The target's only histidine met the starting antibody from both sides, with VH and VL each laying a side chain against it. Around it ran a helical surface that mixed greasy residues, several of them phenylalanines, with positively charged lysines. The target was the transcription antitermination protein NusB from Mycoplasma, or possibly one domain of it. Everything that follows, shapes and rankings alike, was computed from modelled complexes; none of it was measured.

Target sequence: MDSIDKIKKTVNFSYDRMKQRMEYISILYQCELLEKDINIDKLFDDININENKVQTIEKLKFTLPKIKHLLKLATNDRQWEQIEPLIRAILIYGVFEMNFNEPALVINEMINITKIYSPGNAYKFVNGILDKFKR

Starting binder, VH then VL: VH: QVQLVQSGSEVKKPGASVTVSCKASGYTFTGYLIHWVRQAPGQGLEWIGWITPFNGFTNYGQKFEDRVSMTRETSISTAYMELRSLRSDDTAVYYCLTTSLFGPSSDEYWGQGTLVTVSS VL: DIQMTQSPSTLSASVGDRVTITCRASQTVETLLAWYQQKPGKAPNILIYKASSLANGVPARFSGGGSGTEFTLTISGLQPDDFATYYCQQDGGTTYTFGQGTKVEIK

Predicted starting complex, target first:
Amino acid sequence: MDSIDKIKKTVNFSYDRMKQRMEYISILYQCELLEKDINIDKLFDDININENKVQTIEKLKFTLPKIKHLLKLATNDRQWEQIEPLIRAILIYGVFEMNFNEPALVINEMINITKIYSPGNAYKFVNGILDKFKR
Amino acid sequence: QVQLVQSGSEVKKPGASVTVSCKASGYTFTGYLIHWVRQAPGQGLEWIGWITPFNGFTNYGQKFEDRVSMTRETSISTAYMELRSLRSDDTAVYYCLTTSLFGPSSDEYWGQGTLVTVSS
Amino acid sequence: DIQMTQSPSTLSASVGDRVTITCRASQTVETLLAWYQQKPGKAPNILIYKASSLANGVPARFSGGGSGTEFTLTISGLQPDDFATYYCQQDGGTTYTFGQGTKVEIK
Repeated sequence: MDSIDKIKKTVNFSYDRMKQRMEYISILYQCELLEKDINIDKLFDDININENKVQTIEKLKFTLPKIKHLLKLATNDRQWEQIEPLIRAILIYGVFEMNFNEPALVINEMINITKIYSPGNAYKFVNGILDKFKR
Repeated sequence: QVQLVQSGSEVKKPGASVTVSCKASGYTFTGYLIHWVRQAPGQGLEWIGWITPFNGFTNYGQKFEDRVSMTRETSISTAYMELRSLRSDDTAVYYCLTTSLFGPSSDEYWGQGTLVTVSS
Repeated sequence: DIQMTQSPSTLSASVGDRVTITCRASQTVETLLAWYQQKPGKAPNILIYKASSLANGVPARFSGGGSGTEFTLTISGLQPDDFATYYCQQDGGTTYTFGQGTKVEIK
């Protein structure tokens, strides 16, 4: 494998990882916006879905109550419902991913996503809340 | 080797409070939930609540939330459960145990148990 | 709180028997169910997590099944070490709820 092939493989892996995060956050965003639970059966309508994504979404679905409980404590319960649905989705996914990846990495990725989709100071809020979940 | 070592047995009168401690070793204390579960003599297991040691957040069983407080001291890897306004039916063995935030796994460990006896 | 009901409450069996314990949840817990074994005077030990995943060091004669509201623990070829009390436990929400237990006794 020459140097160009190694660079291409690394770039594609980083893009695929970011794309997966965005897919999970989008599902959570729809749930928060519409006040609905994750519907596993409806995921099979998506032509991009695969078994690994289904398994991850199932884990997310059944850990969601604990994550929301913790986030309501971290943001004072009355404030949680006032947070924009997209920001709630980013926070939920961030807490979820910290079980699988280094907290500093996860927080940095959630800040970058927040800057893309919610300009202004929202990333500071995301950083402050997720910092309470560092292990 | 993962260990959860609990404080010794207690004898209390009705109306008093008890605090049981649970000292963890052999793993990263702040990476896992600590639960408290009790078992009255000859009875089944009853979940009391959990705490996230990394930030001190708690969730209590509805039966206990008015009388229980769970805390921790991360510098000594120790969790605490205080049960107040004791009654005779609080007589039980109290266990601490670890789980991941997302539920049971092969990395679940139990303390040895602490007998709390509440009698006149 | 989600209620967990085990059956039977007591089960008499002989070494070598195949035994099945049932656990029913009052609402779906999906696959968020664990099985525990407890011997007198000792803390419980996890056997099965996520309904069917065998915990480390647990013999292959133990198996779990089911999802939603109906679950089973099966012991194929009961051994002397398996005479104990078994509990199911759910974590389908923010709380943990145990079944009342099933005592497996020597016949």

Residues were numbered straight along each chain. In the starting model, VH Trp50, VH Asn59 and VL Thr94 all rested on the target's His69, and the backbone of VH Thr58 hydrogen-bonded to it. VH Phe57 lay over the target's Leu70, Leu73, Ala74 and Phe133. VH Phe102 reached the target's Thr63, Ile67, Phe96 and Asn99. On the VL side, Leu32 covered the target's Phe62, Tyr96 lay along Lys66, and Glu30 formed a salt bridge with Lys61.

## Candidate 1: VH F102L

This swap traded an aromatic ring in CDR-H3 for a smaller, still greasy side chain. The binder with F102L was predicted to be a far weaker hit than the template, so Phe102 stayed. Phe102 had sat among the target's Thr63, Ile67, Phe96 and Asn99. The model found no placement for Leu102 that could be trusted, so there were no new contacts to compare, and the size of the drop went unexplained.

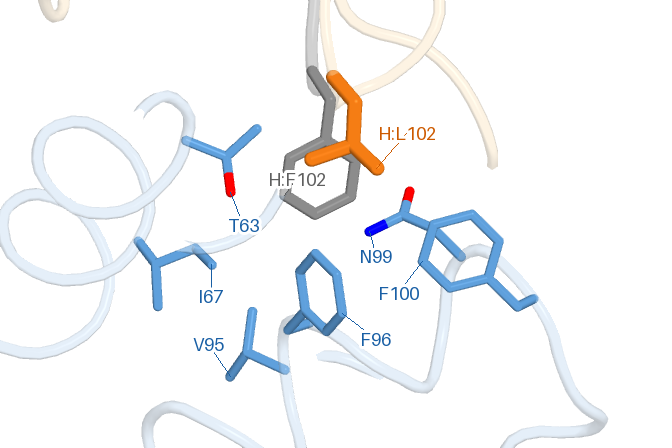
VH F102L, old side chain gray and new one orange, laid onto the earlier pose beside the target's Thr63, Ile67, Phe96 and Asn99 in blue. Throughout, dashed lines are the polar contacts of just the one model drawn; the text follows the consensus of the predictions, so the two can differ.

## Candidate 2: VH N55V + VL T94M

One swap fell in CDR-H2, the other in CDR-L3. With the template as the baseline, N55V + T94M was predicted to lower affinity for the target by a wide margin, and neither was kept. VH Asn55 had only grazed the target's Lys132 and Phe133, while VL Thr94 had rested on Pro65 and His69. Neither new side chain settled into a reliable position. Both swaps replaced a polar side chain with a greasy one, but the contacts could not say which did the harm.

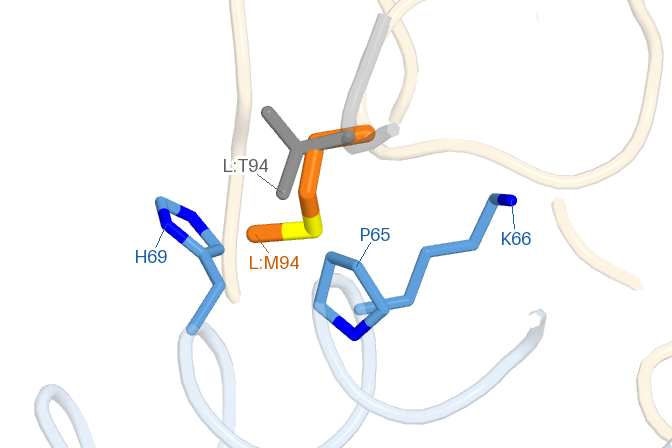
VL T94M laid onto the earlier pose, with the target's Pro65, Lys66 and His69.

## Candidate 3: VH F54K + VH G103E

Here CDR-H2 gained a positive charge and CDR-H3 a negative one. Under F54K + G103E, interaction with the target was predicted to be favoured, and both swaps entered the template. Phe54 had lain against the target's Phe133 and Arg135; Lys54 instead hydrogen-bonded to the backbone of Met98, something phenylalanine's side chain could not do. Glu103 merely skimmed Phe62, where Gly103 had made no lasting contact. Nearby, VH Asn55 now hydrogen-bonded to the backbone of Phe133 and VH Asn59 to His69, though VH Phe57 lost Leu73 and Ala74. The new hydrogen bonds probably helped, but the two swaps were never separated.

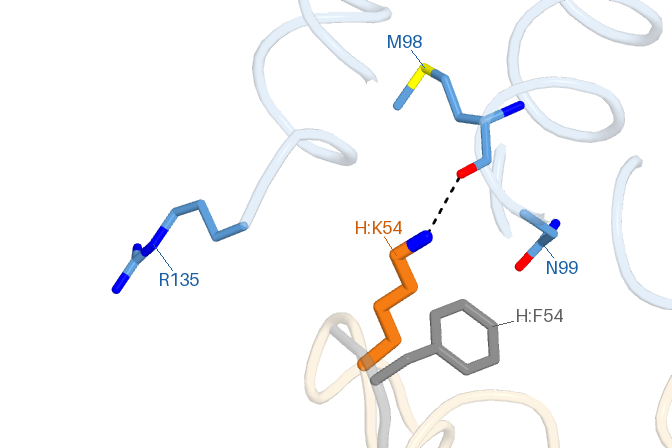
VH F54K, with the old binder laid onto the new pose, near the target's Met98, Asn99 and Arg135.

## Candidate 4: VH N59P + VH P104E

Proline replaced asparagine in CDR-H2, and glutamate replaced proline in CDR-H3. When N59P + P104E was applied, contact with the target was expected to weaken severely, and the template stood. Asn59 had both hydrogen-bonded to the target's His69 and lain against it; Pro104 had covered Phe62. No dependable pose emerged for either replacement. Proline's side chain cannot hydrogen-bond as asparagine's can, which may be part of the loss, but P104E could have contributed just as much.

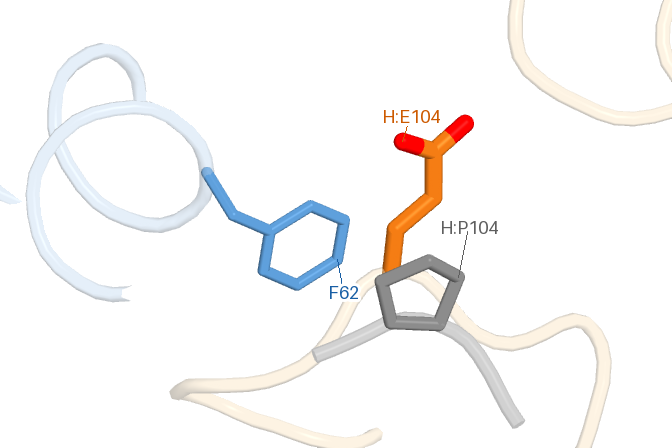
VH P104E beside the target's Phe62.

## Candidate 5: VH P104Y + VL Y96N

This candidate put an aromatic ring into CDR-H3 and took one out of CDR-L3. Once P104Y + Y96N was adopted, the binder was predicted to bind the target much more loosely, and both swaps were dropped. Pro104 had rested on the target's Phe62 and VL Tyr96 on Lys66. The model could not place either new residue with confidence. Asparagine is smaller than tyrosine and has no ring to lay along the lysine, a plausible cost, though the pair left the blame undivided.

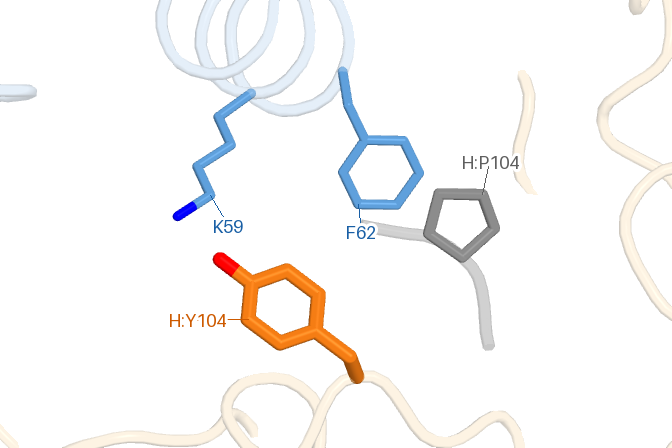
VH P104Y laid onto the earlier pose, near the target's Lys59 and Phe62.

## Candidate 6: VL L32H

A single swap in CDR-L1 put histidine in place of leucine. The binder bearing L32H was predicted to stick to the target worse than the template, so Leu32 remained. His32 still lay against the target's Phe62, as Leu32 had. Histidine is the more polar of the two, which likely made it a poorer partner for that greasy ring. Around Lys66, VL Asp91 lost its salt bridge and VH Trp50 its contact, while VL Tyr96 picked up a hydrogen bond.

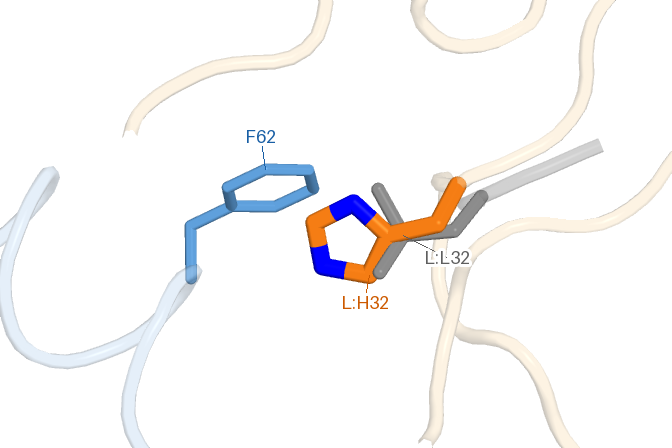
VL L32H beside the target's Phe62.

## Candidate 7: VH T52P + VH L101M

These swaps touched CDR-H2 and CDR-H3. The binder with T52P + L101M was predicted to be a comparable hit to the template, which was left as it was. Residue 52 made only a glancing contact with the target's Leu70 before and after. At 101, the backbone hydrogen bond to Thr63 survived, although the side chain no longer rested on that residue. Methionine is greasy like leucine, which probably made the exchange easy to absorb. Elsewhere, VH Asn55 lost its hydrogen bond to the backbone of Phe133, while VH Phe57 regained Leu73.

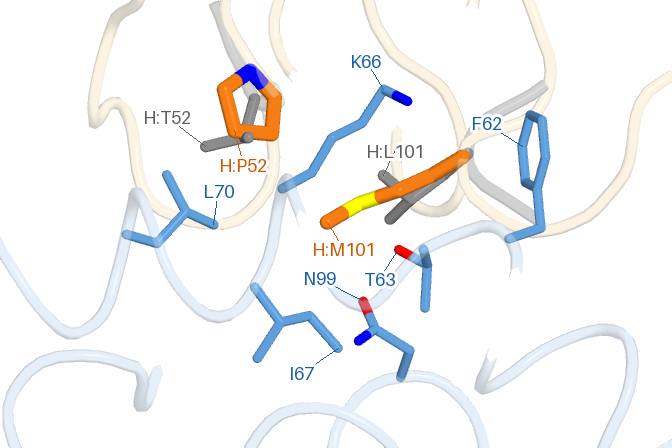
VH L101M and T52P, with the target's Phe62, Thr63, Lys66, Ile67, Leu70 and Asn99.

## Candidate 8: VH F102Y + VH E103D

Two neighbours in CDR-H3 changed together, one gaining a hydroxyl and the other shortening by a carbon. With the template as the baseline, F102Y + E103D was predicted to lower affinity sharply, and neither was carried forward. Tyr102 kept the target's Phe96 and Asn99 and gained Thr63, but left Lys59 and Phe100. Asp103 now lay against Lys59. The hydrogen bonds from VH Lys54 to the backbone of Met98 and from VH Asn59 to His69 both vanished. Losing them may account for some of the drop, though not clearly for all of it.

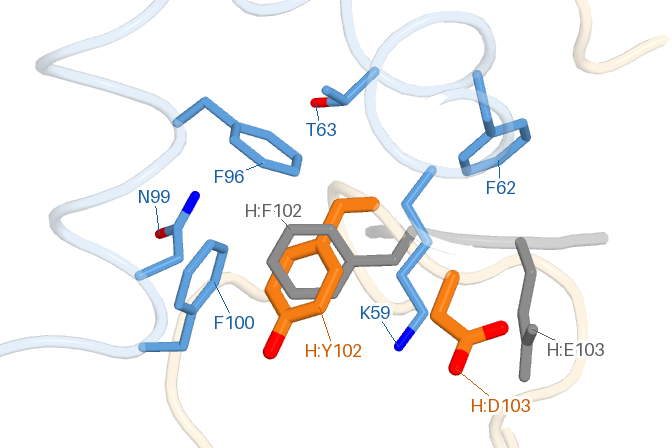
VH F102Y and E103D near the target's Lys59, Phe62, Thr63, Phe96, Asn99 and Phe100.

## Candidate 9: VH N55F

This swap replaced a polar CDR-H2 side chain with a large aromatic one. Under N55F, interaction with the target was predicted to be favoured, and Phe55 joined the template. Asn55 had hydrogen-bonded to the backbone of the target's Phe133. Phe55 gave that up and spread over Val95, Met98, Asn99 and Phe133 instead. A big greasy ring suited this largely greasy patch, the likeliest reason for the gain. VH Lys54 traded its hydrogen bond to the backbone of Met98 for contact with Asn99, and the backbone of VH Thr58 again hydrogen-bonded to His69.

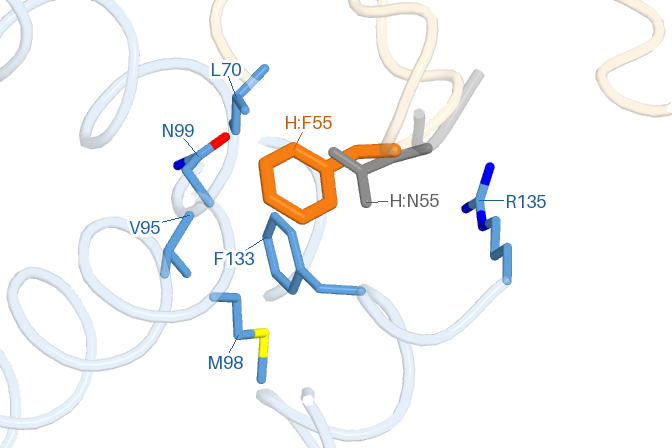
VH N55F among the target's Leu70, Val95, Met98, Asn99, Phe133 and Arg135.

## Candidate 10: VH F102Y + VL T94Y

Tyrosine went into CDR-H3 and CDR-L3 at once. When F102Y + T94Y was applied, contact with the target was expected to weaken greatly, so the template held. Tyr102 kept most of phenylalanine's surroundings, losing the target's Thr63 and gaining a hydrogen bond to Asn99. VL Tyr94 moved off Pro65 and onto Lys66 and His69. Meanwhile, VH Trp50 and the backbone of VH Thr58 both lost His69. The much larger VL side chain may have crowded that histidine, but the pairing left this unproven.

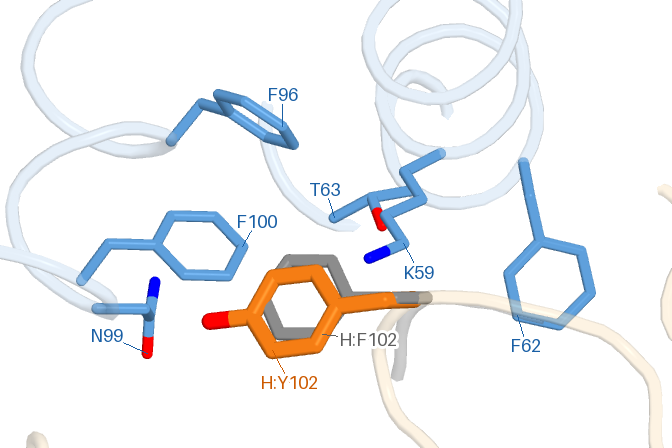
VH F102Y, with the target's Lys59, Phe62, Thr63, Phe96, Asn99 and Phe100.

## Candidate 11: VH F57Y + VH F102L

F102L returned, now on a changed template and beside a tyrosine in CDR-H2. Once F57Y + F102L was adopted, the binder was predicted to bind the target more tightly, and both swaps were kept. Tyr57 held on to the target's Leu70, Leu73 and Phe133 but left Arg135. Leu102 kept Asn99 and Phe100 while giving up Lys59, Thr63 and Phe96. On contacts alone this looked like a loss, so they did not explain the gain. Nor could it be credited to either swap.

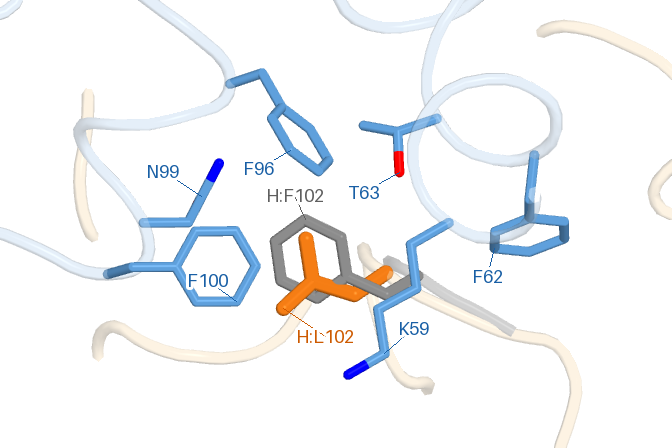
VH F102L near the target's Lys59, Phe62, Thr63, Phe96, Asn99 and Phe100.

## Candidate 12: VH K54V

Valine replaced the lysine in CDR-H2. The binder bearing K54V was predicted to stick to the target as well as the template did, and Lys54 was retained. By now Lys54 only brushed the target's Met98 and Arg135, and Val54 only brushed Arg135. With so little resting on this side chain, removing its charge probably had little to disturb.

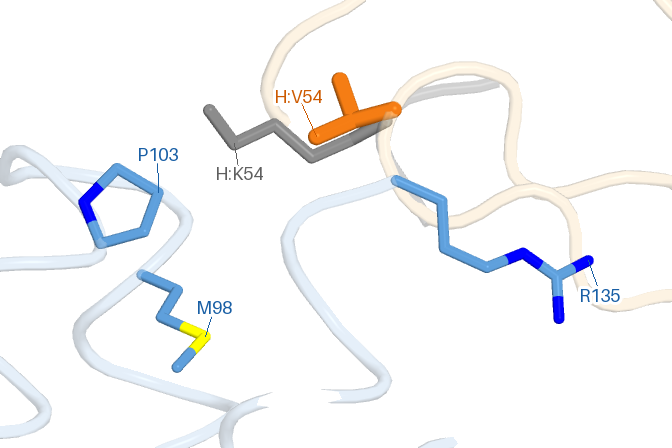
VH K54V near the target's Met98, Pro103 and Arg135.

## Candidate 13: VH L101Y

This swap put a bulky aromatic residue in CDR-H3. The binder with L101Y was predicted to be a far weaker hit than the template, and Leu101 stayed. Tyr101 still lay against the target's Thr63 and Lys66 and even reached Asn99. Yet the backbone hydrogen bond to Thr63 disappeared, as did the salt bridge between VL Asp91 and Lys66. Tyrosine's extra size probably disturbed the fit here; methionine at the same position had kept the backbone bond.

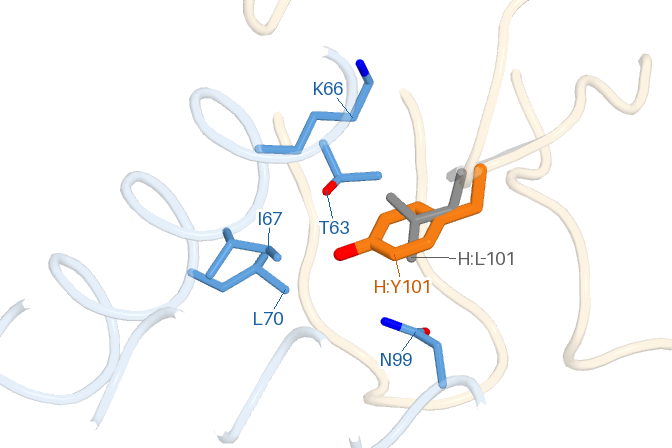
VH L101Y, with the target's Thr63, Lys66, Ile67, Leu70 and Asn99.

## Candidate 14: VH Y57L + VH P104V

Leucine replaced tyrosine in CDR-H2, and valine replaced proline in CDR-H3. With the template as the baseline, Y57L + P104V was predicted to lower affinity, and neither was adopted. Leu57 kept the target's Leu70 and Phe133 but lost Leu73, while Val104 still covered Phe62. VH Phe55 also let go of Leu70 and Asn99. Leucine's smaller, ringless side chain probably filled the CDR-H2 patch less well, though P104V may have shared in the loss.

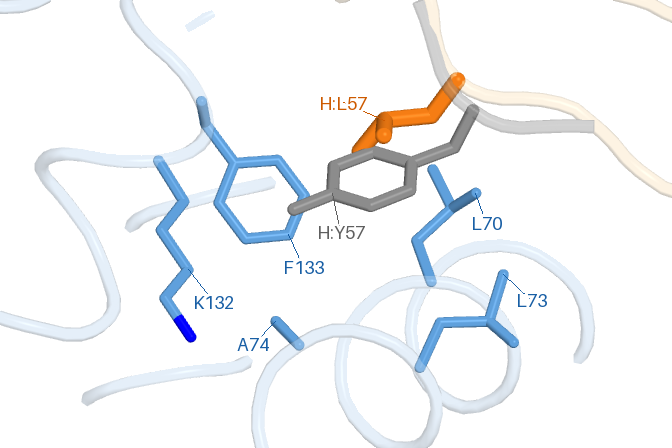
VH Y57L near the target's Leu70, Leu73, Ala74, Lys132 and Phe133.

## What the site asked for

The template set by F57Y + F102L was therefore the best design overall, predicted to bind far better than the start. It carried F54K, N55F, F57Y, F102L and G103E, all in VH.

Final binder, VH then VL: VH: QVQLVQSGSEVKKPGASVTVSCKASGYTFTGYLIHWVRQAPGQGLEWIGWITPKFGYTNYGQKFEDRVSMTRETSISTAYMELRSLRSDDTAVYYCLTTSLLEPSSDEYWGQGTLVTVSS VL: DIQMTQSPSTLSASVGDRVTITCRASQTVETLLAWYQQKPGKAPNILIYKASSLANGVPARFSGGGSGTEFTLTISGLQPDDFATYYCQQDGGTTYTFGQGTKVEIK

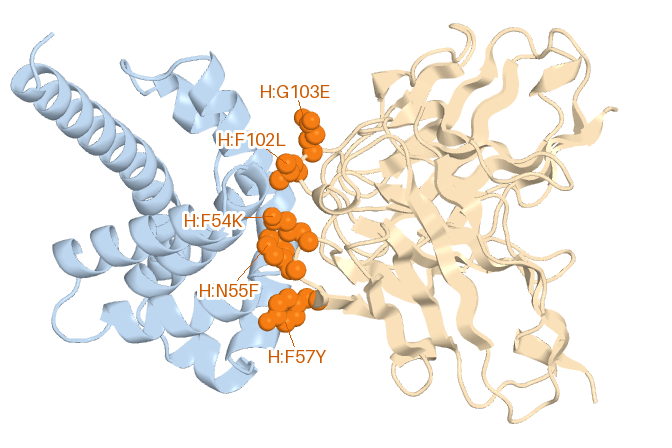
The whole final complex, target pale blue and binder pale orange, with the side chains that differ from the start shown as orange spheres.

The predictions favoured large aromatic side chains in CDR-H2. Phe55 gave the clearest lesson, since it was tested alone: it covered the target's Val95, Met98, Asn99 and Phe133. At 57, an aromatic residue beside Leu70, Leu73 and Phe133 looked preferable to leucine, though that comparison was shared with P104V. Position 54 tolerated either lysine or valine.

In CDR-H3, position 101 favoured a flexible, greasy side chain that preserved the backbone hydrogen bond to the target's Thr63; tyrosine was to be avoided. Position 102 depended on context: leucine failed early and was accepted later, while tyrosine failed both times, always with a partner. Pro104 was best left over Phe62, since glutamate, tyrosine and valine all came in losing pairs.

Around His69, the predictions favoured keeping VH Asn59 and a small VL Thr94, again with the doubt that paired swaps leave. VL Leu32 suited Phe62 better than histidine did. The target's lysines called for acidic partners: VL Asp91 bridged Lys66 and VL Glu30 bridged Lys61, although neither was ever swapped, and Glu30 also sat uncomfortably close to the target's Asp37. VL Tyr96 lay along Lys66 and was also worth keeping, with the same caution about its one paired test.